The surface covered by this antibody Fv lay on molybdenum cofactor biosynthesis protein MoaD from Desulfovibrionaceae. Two helical stretches, a strand and their adjoining loops presented several carboxylates, an arginine, exposed backbone and small nonpolar patches. All structures and binding changes described here were computed, not measured.

Target: MSDTVTIRALATLAPYAPPGGVASVGPGETAGELADRLGIEGEALGAVLVNGNPATLETPLSPGDVVSFVPPITGG

Starting design: VH: QVQLVQSGAEVKKPGASVKVSCKAFGYTFTDYHIHWVRQAPGQGLEWVGWIRPETGVTRYAQKFQGRVTMTRDTSISTAYMELSRLRSDDTAVYYCARPISYNRTRVVDYWGQGTMVTVSS VL: DIQMTQSPSSVSASVGDRVTIACQASQSVSSYLNWYQQRPGKAPQLLIYKASTLASGVPSRFSGSGSGTDFTLTINSLQPEDFATYYCQQVKNGSPTFGGGTKLEIK

In silico complex, binder last:
Amino acid sequence: MSDTVTIRALATLAPYAPPGGVASVGPGETAGELADRLGIEGEALGAVLVNGNPATLETPLSPGDVVSFVPPITGG
Amino acid sequence: QVQLVQSGAEVKKPGASVKVSCKAFGYTFTDYHIHWVRQAPGQGLEWVGWIRPETGVTRYAQKFQGRVTMTRDTSISTAYMELSRLRSDDTAVYYCARPISYNRTRVVDYWGQGTMVTVSS
Amino acid sequence: DIQMTQSPSSVSASVGDRVTIACQASQSVSSYLNWYQQRPGKAPQLLIYKASTLASGVPSRFSGSGSGTDFTLTINSLQPEDFATYYCQQVKNGSPTFGGGTKLEIK
């Protein structure tokens, strides 16, 4: 039931976020796997944060996590 | 039972467009991607792209960029693939397919019956 | 795009034989590789995903192995229903691509 994460898709990535801002996650699903099934291509992605902390595409997700997808270079 | 039912065969002339439909049954349409894969007669399989019905987000094979448009109508659980500026080498069976699970989006196994599109002058 | 090369393009075998089909990627796909079976006039059916995991309902005579660039599908003790065309497909990040197929025919 609480096997979901909250998605924050910033700026140009906003269209990829699900309605309501939550997504189900499978056991051991990584931030990169989630980005991919949302449709976010690696070149469109500058950074990933999990619960406010810097993360990588290999970072496994847990239910209740807040996952932020940040586009590359937003102000120089 | 998961089932995908496609529209009927089409015969088109070069330069025309075709729009193939794929209606989903037996599951929540918005929970899963829909992939499109084609196969020319006597040839292998070729991935065309996918659509995420929940958001309408798409990804297309580079070969089809600029000629393919994938859409959906969530009120009738139907996905569409439109291919424009048709050429004779677009003659193929076009399949829609659904992944085995919502998070294994690249592992498809529920296939439509296929739609033959023939492009000839 | 990652190119997938299948070999052989066709093979003739008898019921009861063991057949091995090879698939090679132009660059590493890790274990992100699927195998499909297609009977004439039918849509493809999933056999194996993630290089070696059998899909639901697939008989244990099918097995997959490999990682990186070199993969194999093995069919032990061929049955009459196994005469079909087999495709590998890489599904690593990027555009999925299929191999050219291997047609398995009755000898």
């Amino acid at each position: 039931m609480s096997d979901t994460v909250t998605i924050r898709a910033l700026a140009t990535l906003a269209p990829y976020a699900p309605p309501g801002g939550v997504a189900s996650v499978g056991p051991g699903e990584t931030a990169g796997e989630l980005a991919d099934r949302l449709g976010i291509e690696g070149e469109a992605l500058g950074a990933v944060l999990v619960n406010g902390n810097p993360a990588t595409l290999e970072t496994p997700l847990s239910p209740g996590d807040v996952v932020s997808f940040v586009p590359p270079i937003t102000g120089g | 039972q998961v089932q995908l039912v496609q529209s009927g065969a089409e015969v088109k002339k070069p330069g025309a467009s075709v729009k193939v439909s794929c209606k989903a049954f037996g599951y929540t349409f918005t929970d899963y991607h829909i992939h499109w894969v084609r196969q020319a007669p006597g040839q292998g399989l070729e991935w065309v792209g996918w659509i995420r019905p929940e958001t309408g987000v798409t990804r297309y094979a580079q070969k089809f960029q600029g000629r393919v448009t994938m859409t959906r109508d969530t009120s009738i659980s139907t996905a569409y693939m439109e291919l424009s500026r048709l050429r004779s080498d677009d003659t193929a069976v076009y399949y829609c397919a659904r992944p085995i699970s919502y998070n294994r989006t690249r592992v498809v196994d529920y296939w439509g019956q296929g739609t033959m599109v023939t492009v000839s002058s | 795009d990652i190119q997938m090369t299948q070999s052989p393009s066709s093979v003739s075998a008898s019921v009861g034989d063991r057949v091995t089909i090879a698939c090679q990627a132009s660059q590493s796909v890790s274990s992100y590789l699927n195998w499909y079976q297609q009977r004439p006039g039918k849509a493809p059916q999933l056999l194996i995903y993630k290089a070696s995991t059998l899909a639901s309902g697939v008989p244990s005579r099918f097995s997959g192995s490999g990682s990186g660039t070199d993969f194999t599908l093995t069919i032990n003790s061929l049955q009459p229903e196994d005469f079909a065309t087999y495709y590998c497909q890489q599904v690593k990040n990027g555009s999925p691509t299929f191999g050219g197929g291997t047609k398995l025919e009755i000898k």

Numbering is sequential along each chain. Antibody residues are marked heavy or light, and unmarked residues belong to MoaD.

The first variant combined heavy R59Y and light N93Y. Heavy Arg59 had formed salt bridges with Asp36 and Glu41, while light Asn93 had no steady partner. The prediction was much reduced binding, with no reliable placement of the antibody. Loss of the charge pairing was the likelier cause, though neither replacement was tested alone.

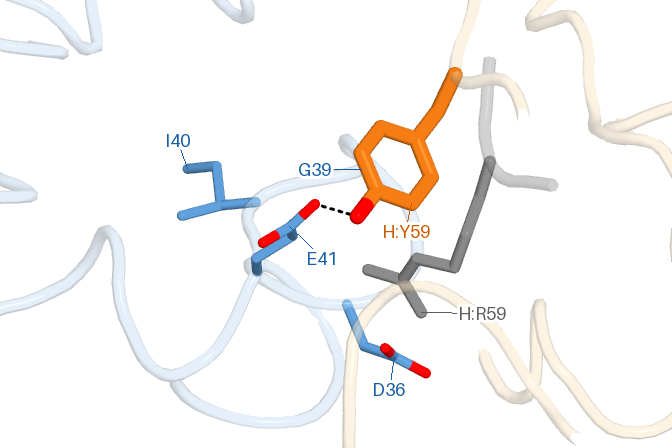
Heavy R59Y is shown with Asp36 and Glu41, the old side chain gray, the new orange and the target blue. Here and below, any dashes link polar atoms that lie close in one sampled model; the text counts only contacts that most of the models share.

Next came heavy R52I, R59S, N103S and R106S. The old residues had engaged, respectively, Leu38 and the Tyr16 backbone; Asp36 and Glu41; Arg37; and Asp36. In predicted binding, this was a long step backward from the starting design. No dependable complex emerged, plausibly because three arginines had been withdrawn from a partly acidic surface.

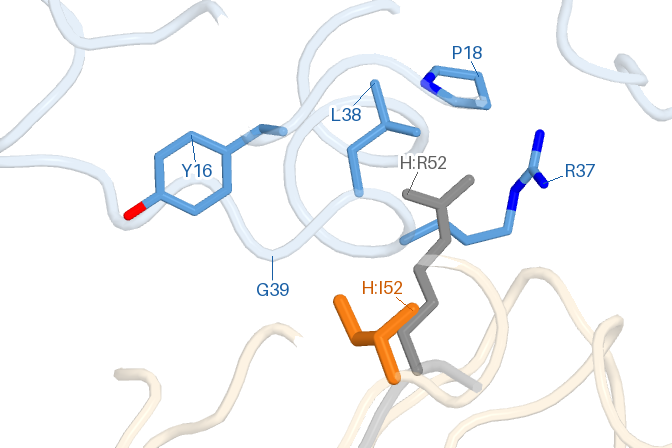
Heavy R52I is shown with Tyr16 and Leu38.

Heavy Y102N and R106A removed a ring that had rested on Ser24, Val25 and Arg37, along with a backbone hydrogen bond to Val25 and a salt bridge to Asp36. The variant was expected to bind far more weakly. Its contacts were unresolved, and lost packing or lost charge could have been responsible.

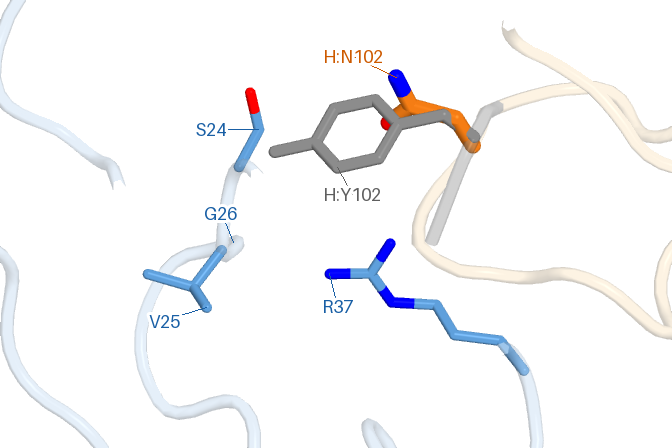
Heavy Y102N is overlaid on the earlier pose beside Ser24, Val25 and Arg37.

Heavy R59Y, N103Y and R106F put aromatics in place of the partners of Asp36, Arg37 and Glu41, while light Y32N replaced a ring that had grazed Glu33. Severe impairment followed in the model, leaving the binding mode uncertain. The neutral rings presumably could not substitute for salt bridges.

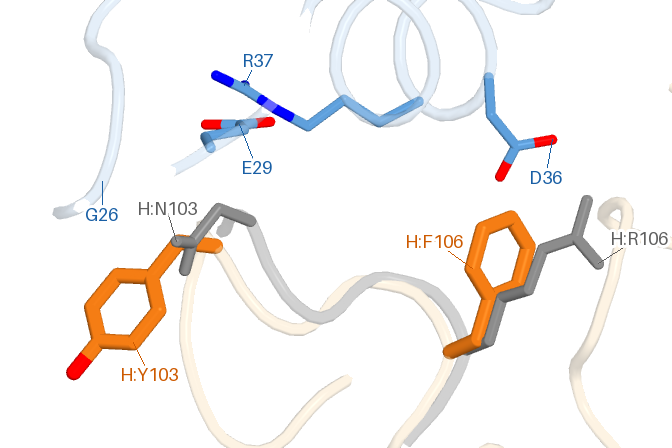
Heavy N103Y and R106F are overlaid on the earlier pose beside Asp36 and Arg37.

Heavy T105Y and R106G altered neighbors that had lain against Arg37 and paired with Asp36, respectively. The computed verdict was strongly destabilizing, with no trustworthy geometry. Crowding, loop flexibility and the missing charge were all possible causes.

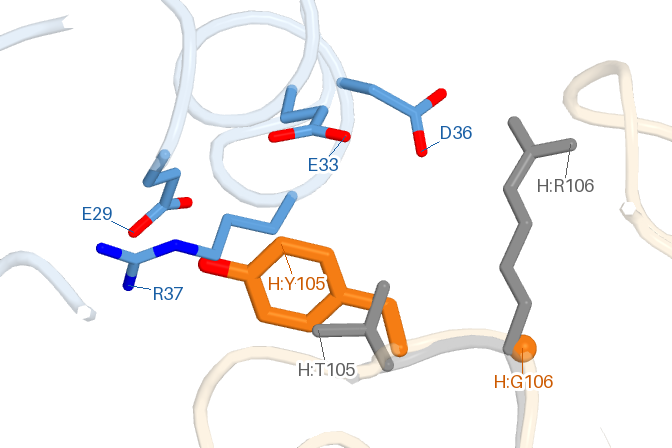
Heavy T105Y and R106G are overlaid on the earlier pose beside Glu33, Asp36 and Arg37.

Heavy Y102F took only the hydroxyl from the tyrosine that had hydrogen-bonded to the Val25 backbone. The prediction was enhanced binding, and the variant became the running best. The bond disappeared, but the ring still covered Ser24, Val25 and Arg37. The hydroxyl's bond may not have repaid the cost of stripping away its water.

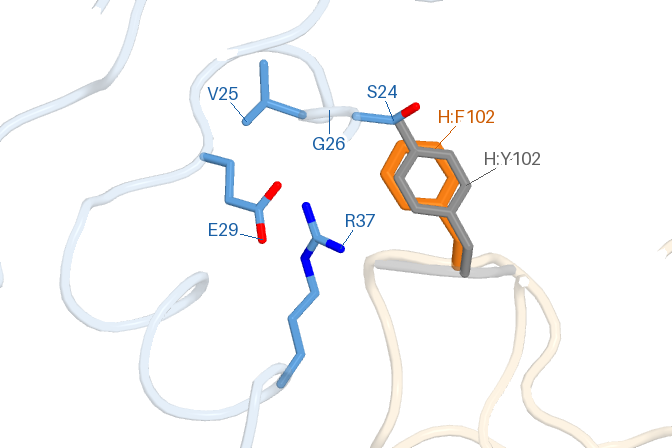
Heavy Y102F is shown with Ser24, Val25 and Arg37.

Heavy F102P then removed the ring from those three residues. Modelled binding fell far below the running best, and no clear arrangement remained. Proline probably lacked the reach to cover this patch and may also have distorted the loop.

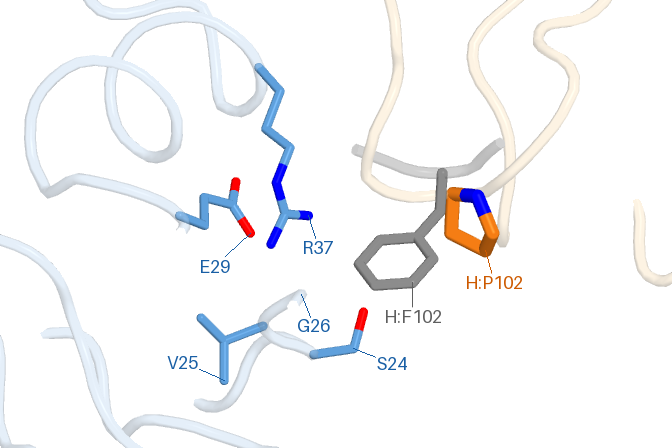
Heavy F102P is shown with Ser24, Val25 and Arg37.

Heavy S101G, F102Y, N103S and D109A restored the hydroxyl, shortened an asparagine lying against Arg37, and changed two residues without steady contacts. Much weaker binding was expected. Heavy Tyr102 kept Ser24 and Val25 but lost Arg37, and heavy Ser103 only brushed Gly26, Glu29 and Arg37. A looser hold on Arg37 may have outweighed a new hydrogen bond from heavy Arg52 to the Leu38 backbone.

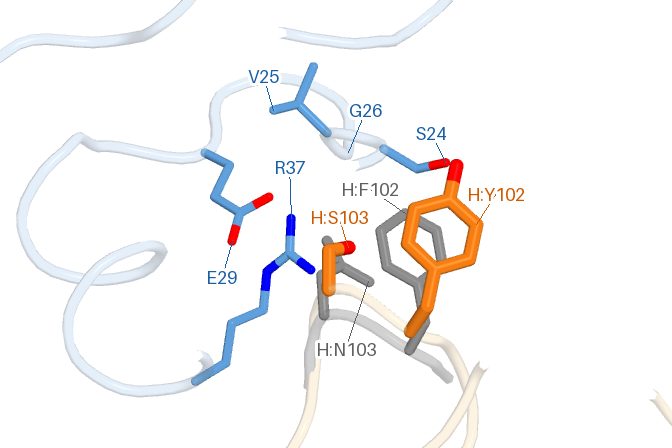
Heavy F102Y and N103S are shown with Val25, Glu29 and Arg37.

Heavy V57D replaced a valine that had leaned on Tyr16. A large predicted impairment followed, without a credible complex. Pressing a carboxylate against an aromatic ring would likely cost hydration and return little.

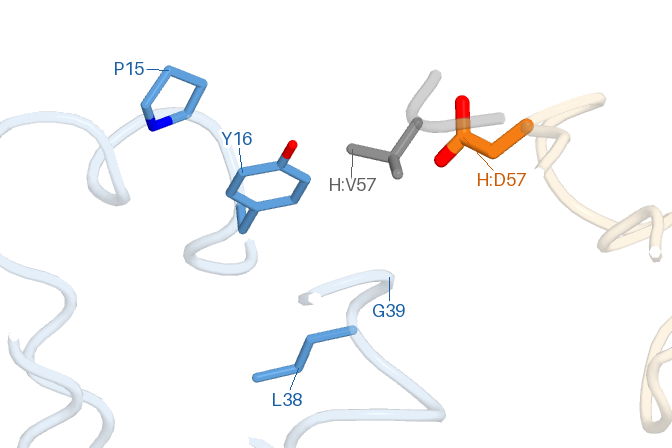
Heavy V57D is shown with Pro15 and Tyr16.

Heavy N103G deleted the asparagine side chain beside Arg37. It was computed to be strongly destabilizing, and its contacts could not be assigned. Glycine may have both sacrificed packing and made the loop too mobile.

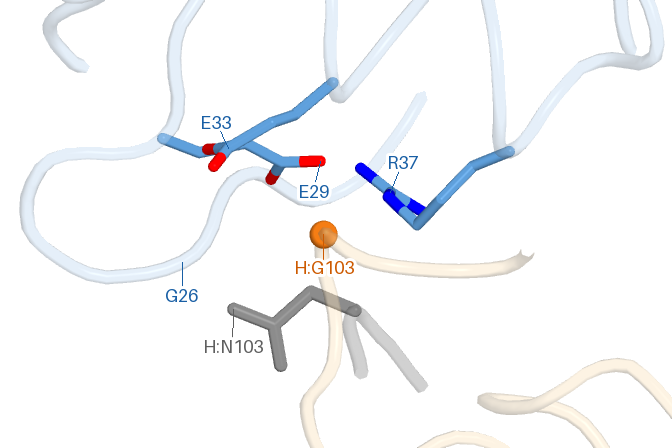
Heavy N103G is shown with Glu29, Glu33 and Arg37.

Heavy D31E lengthened an acidic residue that had no lasting contact. Predicted binding was essentially unchanged, and the replacement was not kept. The glutamate found no steady partner either, which probably explained the indifference.

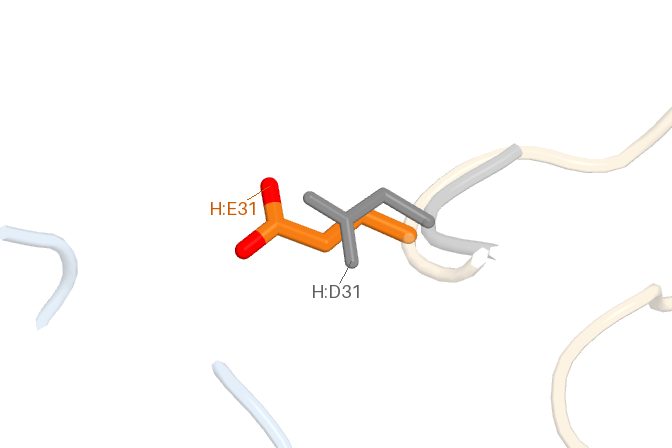
Heavy D31E is shown with no target residue near enough to draw.

Heavy H33Q and R52L changed a histidine that had lain on Arg37 and bonded to its backbone, and an arginine resting on Leu38. In modelled binding, the pair was an improvement, and it joined the running best. Heavy Gln33 hydrogen-bonded to the backbones of Asp36 and Arg37, and heavy Leu52 retained Leu38. Elsewhere, heavy Asp31 gained a hydrogen bond to Ser24, heavy Asn103 met Glu33 and heavy Thr105 met Asp36, while heavy Arg59 lost its Asp36 bridge. An amide suits exposed backbone and leucine suits a nonpolar neighbor, so either might have helped.

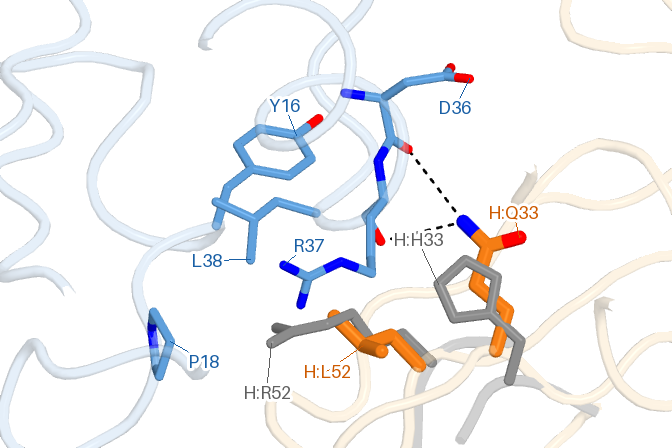
Heavy R52L and H33Q are shown with Asp36, Arg37 and Leu38.

Heavy D31E, N103S and T105P came with light S31N. The old heavy residues had touched, respectively, Ser24, Glu33, and both Asp36 and Arg37; the light serine had no regular partner. Tighter binding was expected, and all four were carried forward. Heavy Glu31 kept the Ser24 bond, heavy Ser103 lay against Glu29, and heavy Pro105 against Arg37. Light Asn31 stayed unengaged, and heavy Gln33 lost its Asp36 bond. These contacts did not clearly explain the gain, although proline may have steadied the loop.

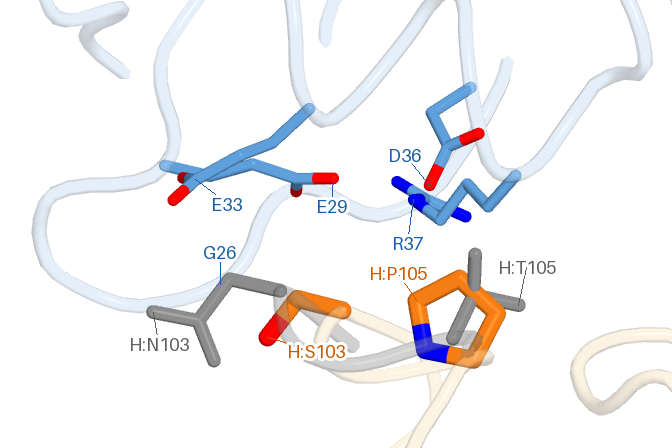
Heavy N103S and T105P are shown with Glu29, Glu33 and Arg37.

Heavy E54F, T55M, V57K and R59Y altered residues that had, in turn, rested on Pro18, skimmed Pro15 through Pro18, leaned on Tyr16, and held Glu41 and the Gly39 backbone. Predicted binding was severely impaired, with no secure orientation. A charge beside Tyr16 and the lost Glu41 bridge were both plausible causes.

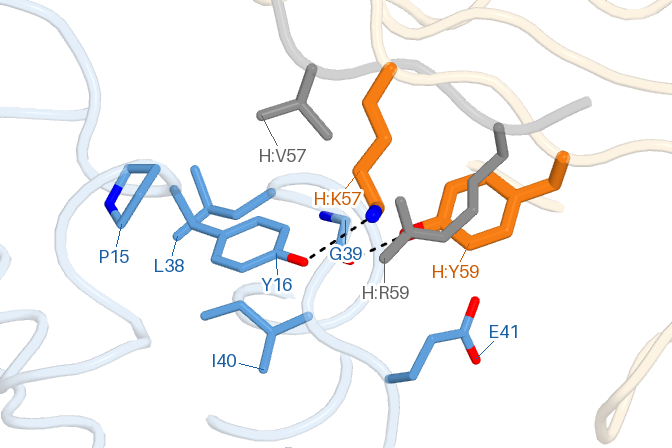
Heavy R59Y and V57K are shown with Tyr16, Gly39 and Glu41.

Heavy T55F, F102L, S103W and P105W replaced that skimming threonine, the ring spanning Ser24 through Gly26 and Arg37, and the small residues against Glu29 and Arg37. The computed effect was strongly destabilizing, and the geometry was indeterminate. Two tryptophans may have overcrowded a loop that had also lost its phenyl ring.

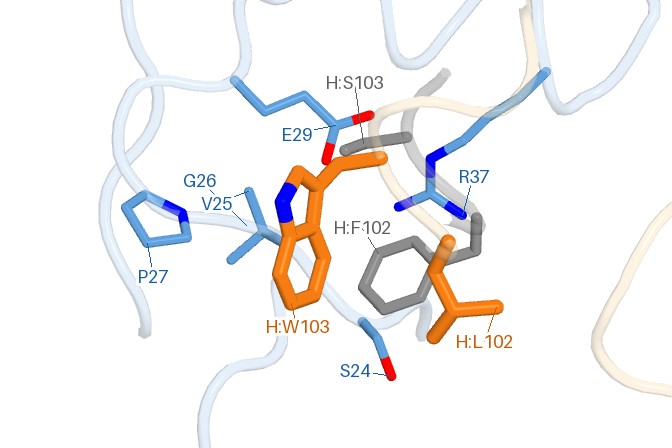
Heavy S103W and F102L are shown with Val25, Glu29 and Arg37.

The best design overall thus carried heavy D31E, H33Q, R52L, Y102F, N103S and T105P with light S31N. It had a confidently modelled interface and was predicted to bind far better than the start.

Final design: VH: QVQLVQSGAEVKKPGASVKVSCKAFGYTFTEYQIHWVRQAPGQGLEWVGWILPETGVTRYAQKFQGRVTMTRDTSISTAYMELSRLRSDDTAVYYCARPISFSRPRVVDYWGQGTMVTVSS VL: DIQMTQSPSSVSASVGDRVTIACQASQSVSNYLNWYQQRPGKAPQLLIYKASTLASGVPSRFSGSGSGTDFTLTINSLQPEDFATYYCQQVKNGSPTFGGGTKLEIK

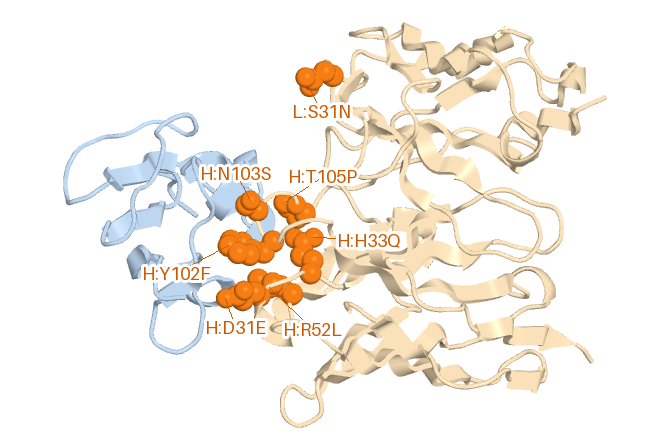
The final complex is shown with MoaD pale blue, the antibody pale orange and changed side chains as orange spheres.

The predictions favored a heavy-chain interface gathered around Arg37, with heavy Phe102 bridging it to Ser24 through Gly26, heavy Pro105 alongside, and heavy Gln33 bonding to its backbone. They favored positive charge opposite the acids, heavy Arg59 at Glu41 and heavy Arg106 at Asp36, although neither was ever replaced alone. Nonpolar side chains suited the adjoining patch: heavy Trp50 on Gly39, heavy Leu52 on Leu38 and heavy Val57 on Tyr16. Heavy Glu31 at Ser24, heavy Glu54 at Pro18 and a small polar residue at heavy 103 completed the site. The clearest things to avoid were aspartate at heavy 57, proline at heavy 102 and glycine at heavy 103. Combinations that removed either salt-bridging arginine, or put large aromatics at heavy 103 or 105, were also consistently disfavored.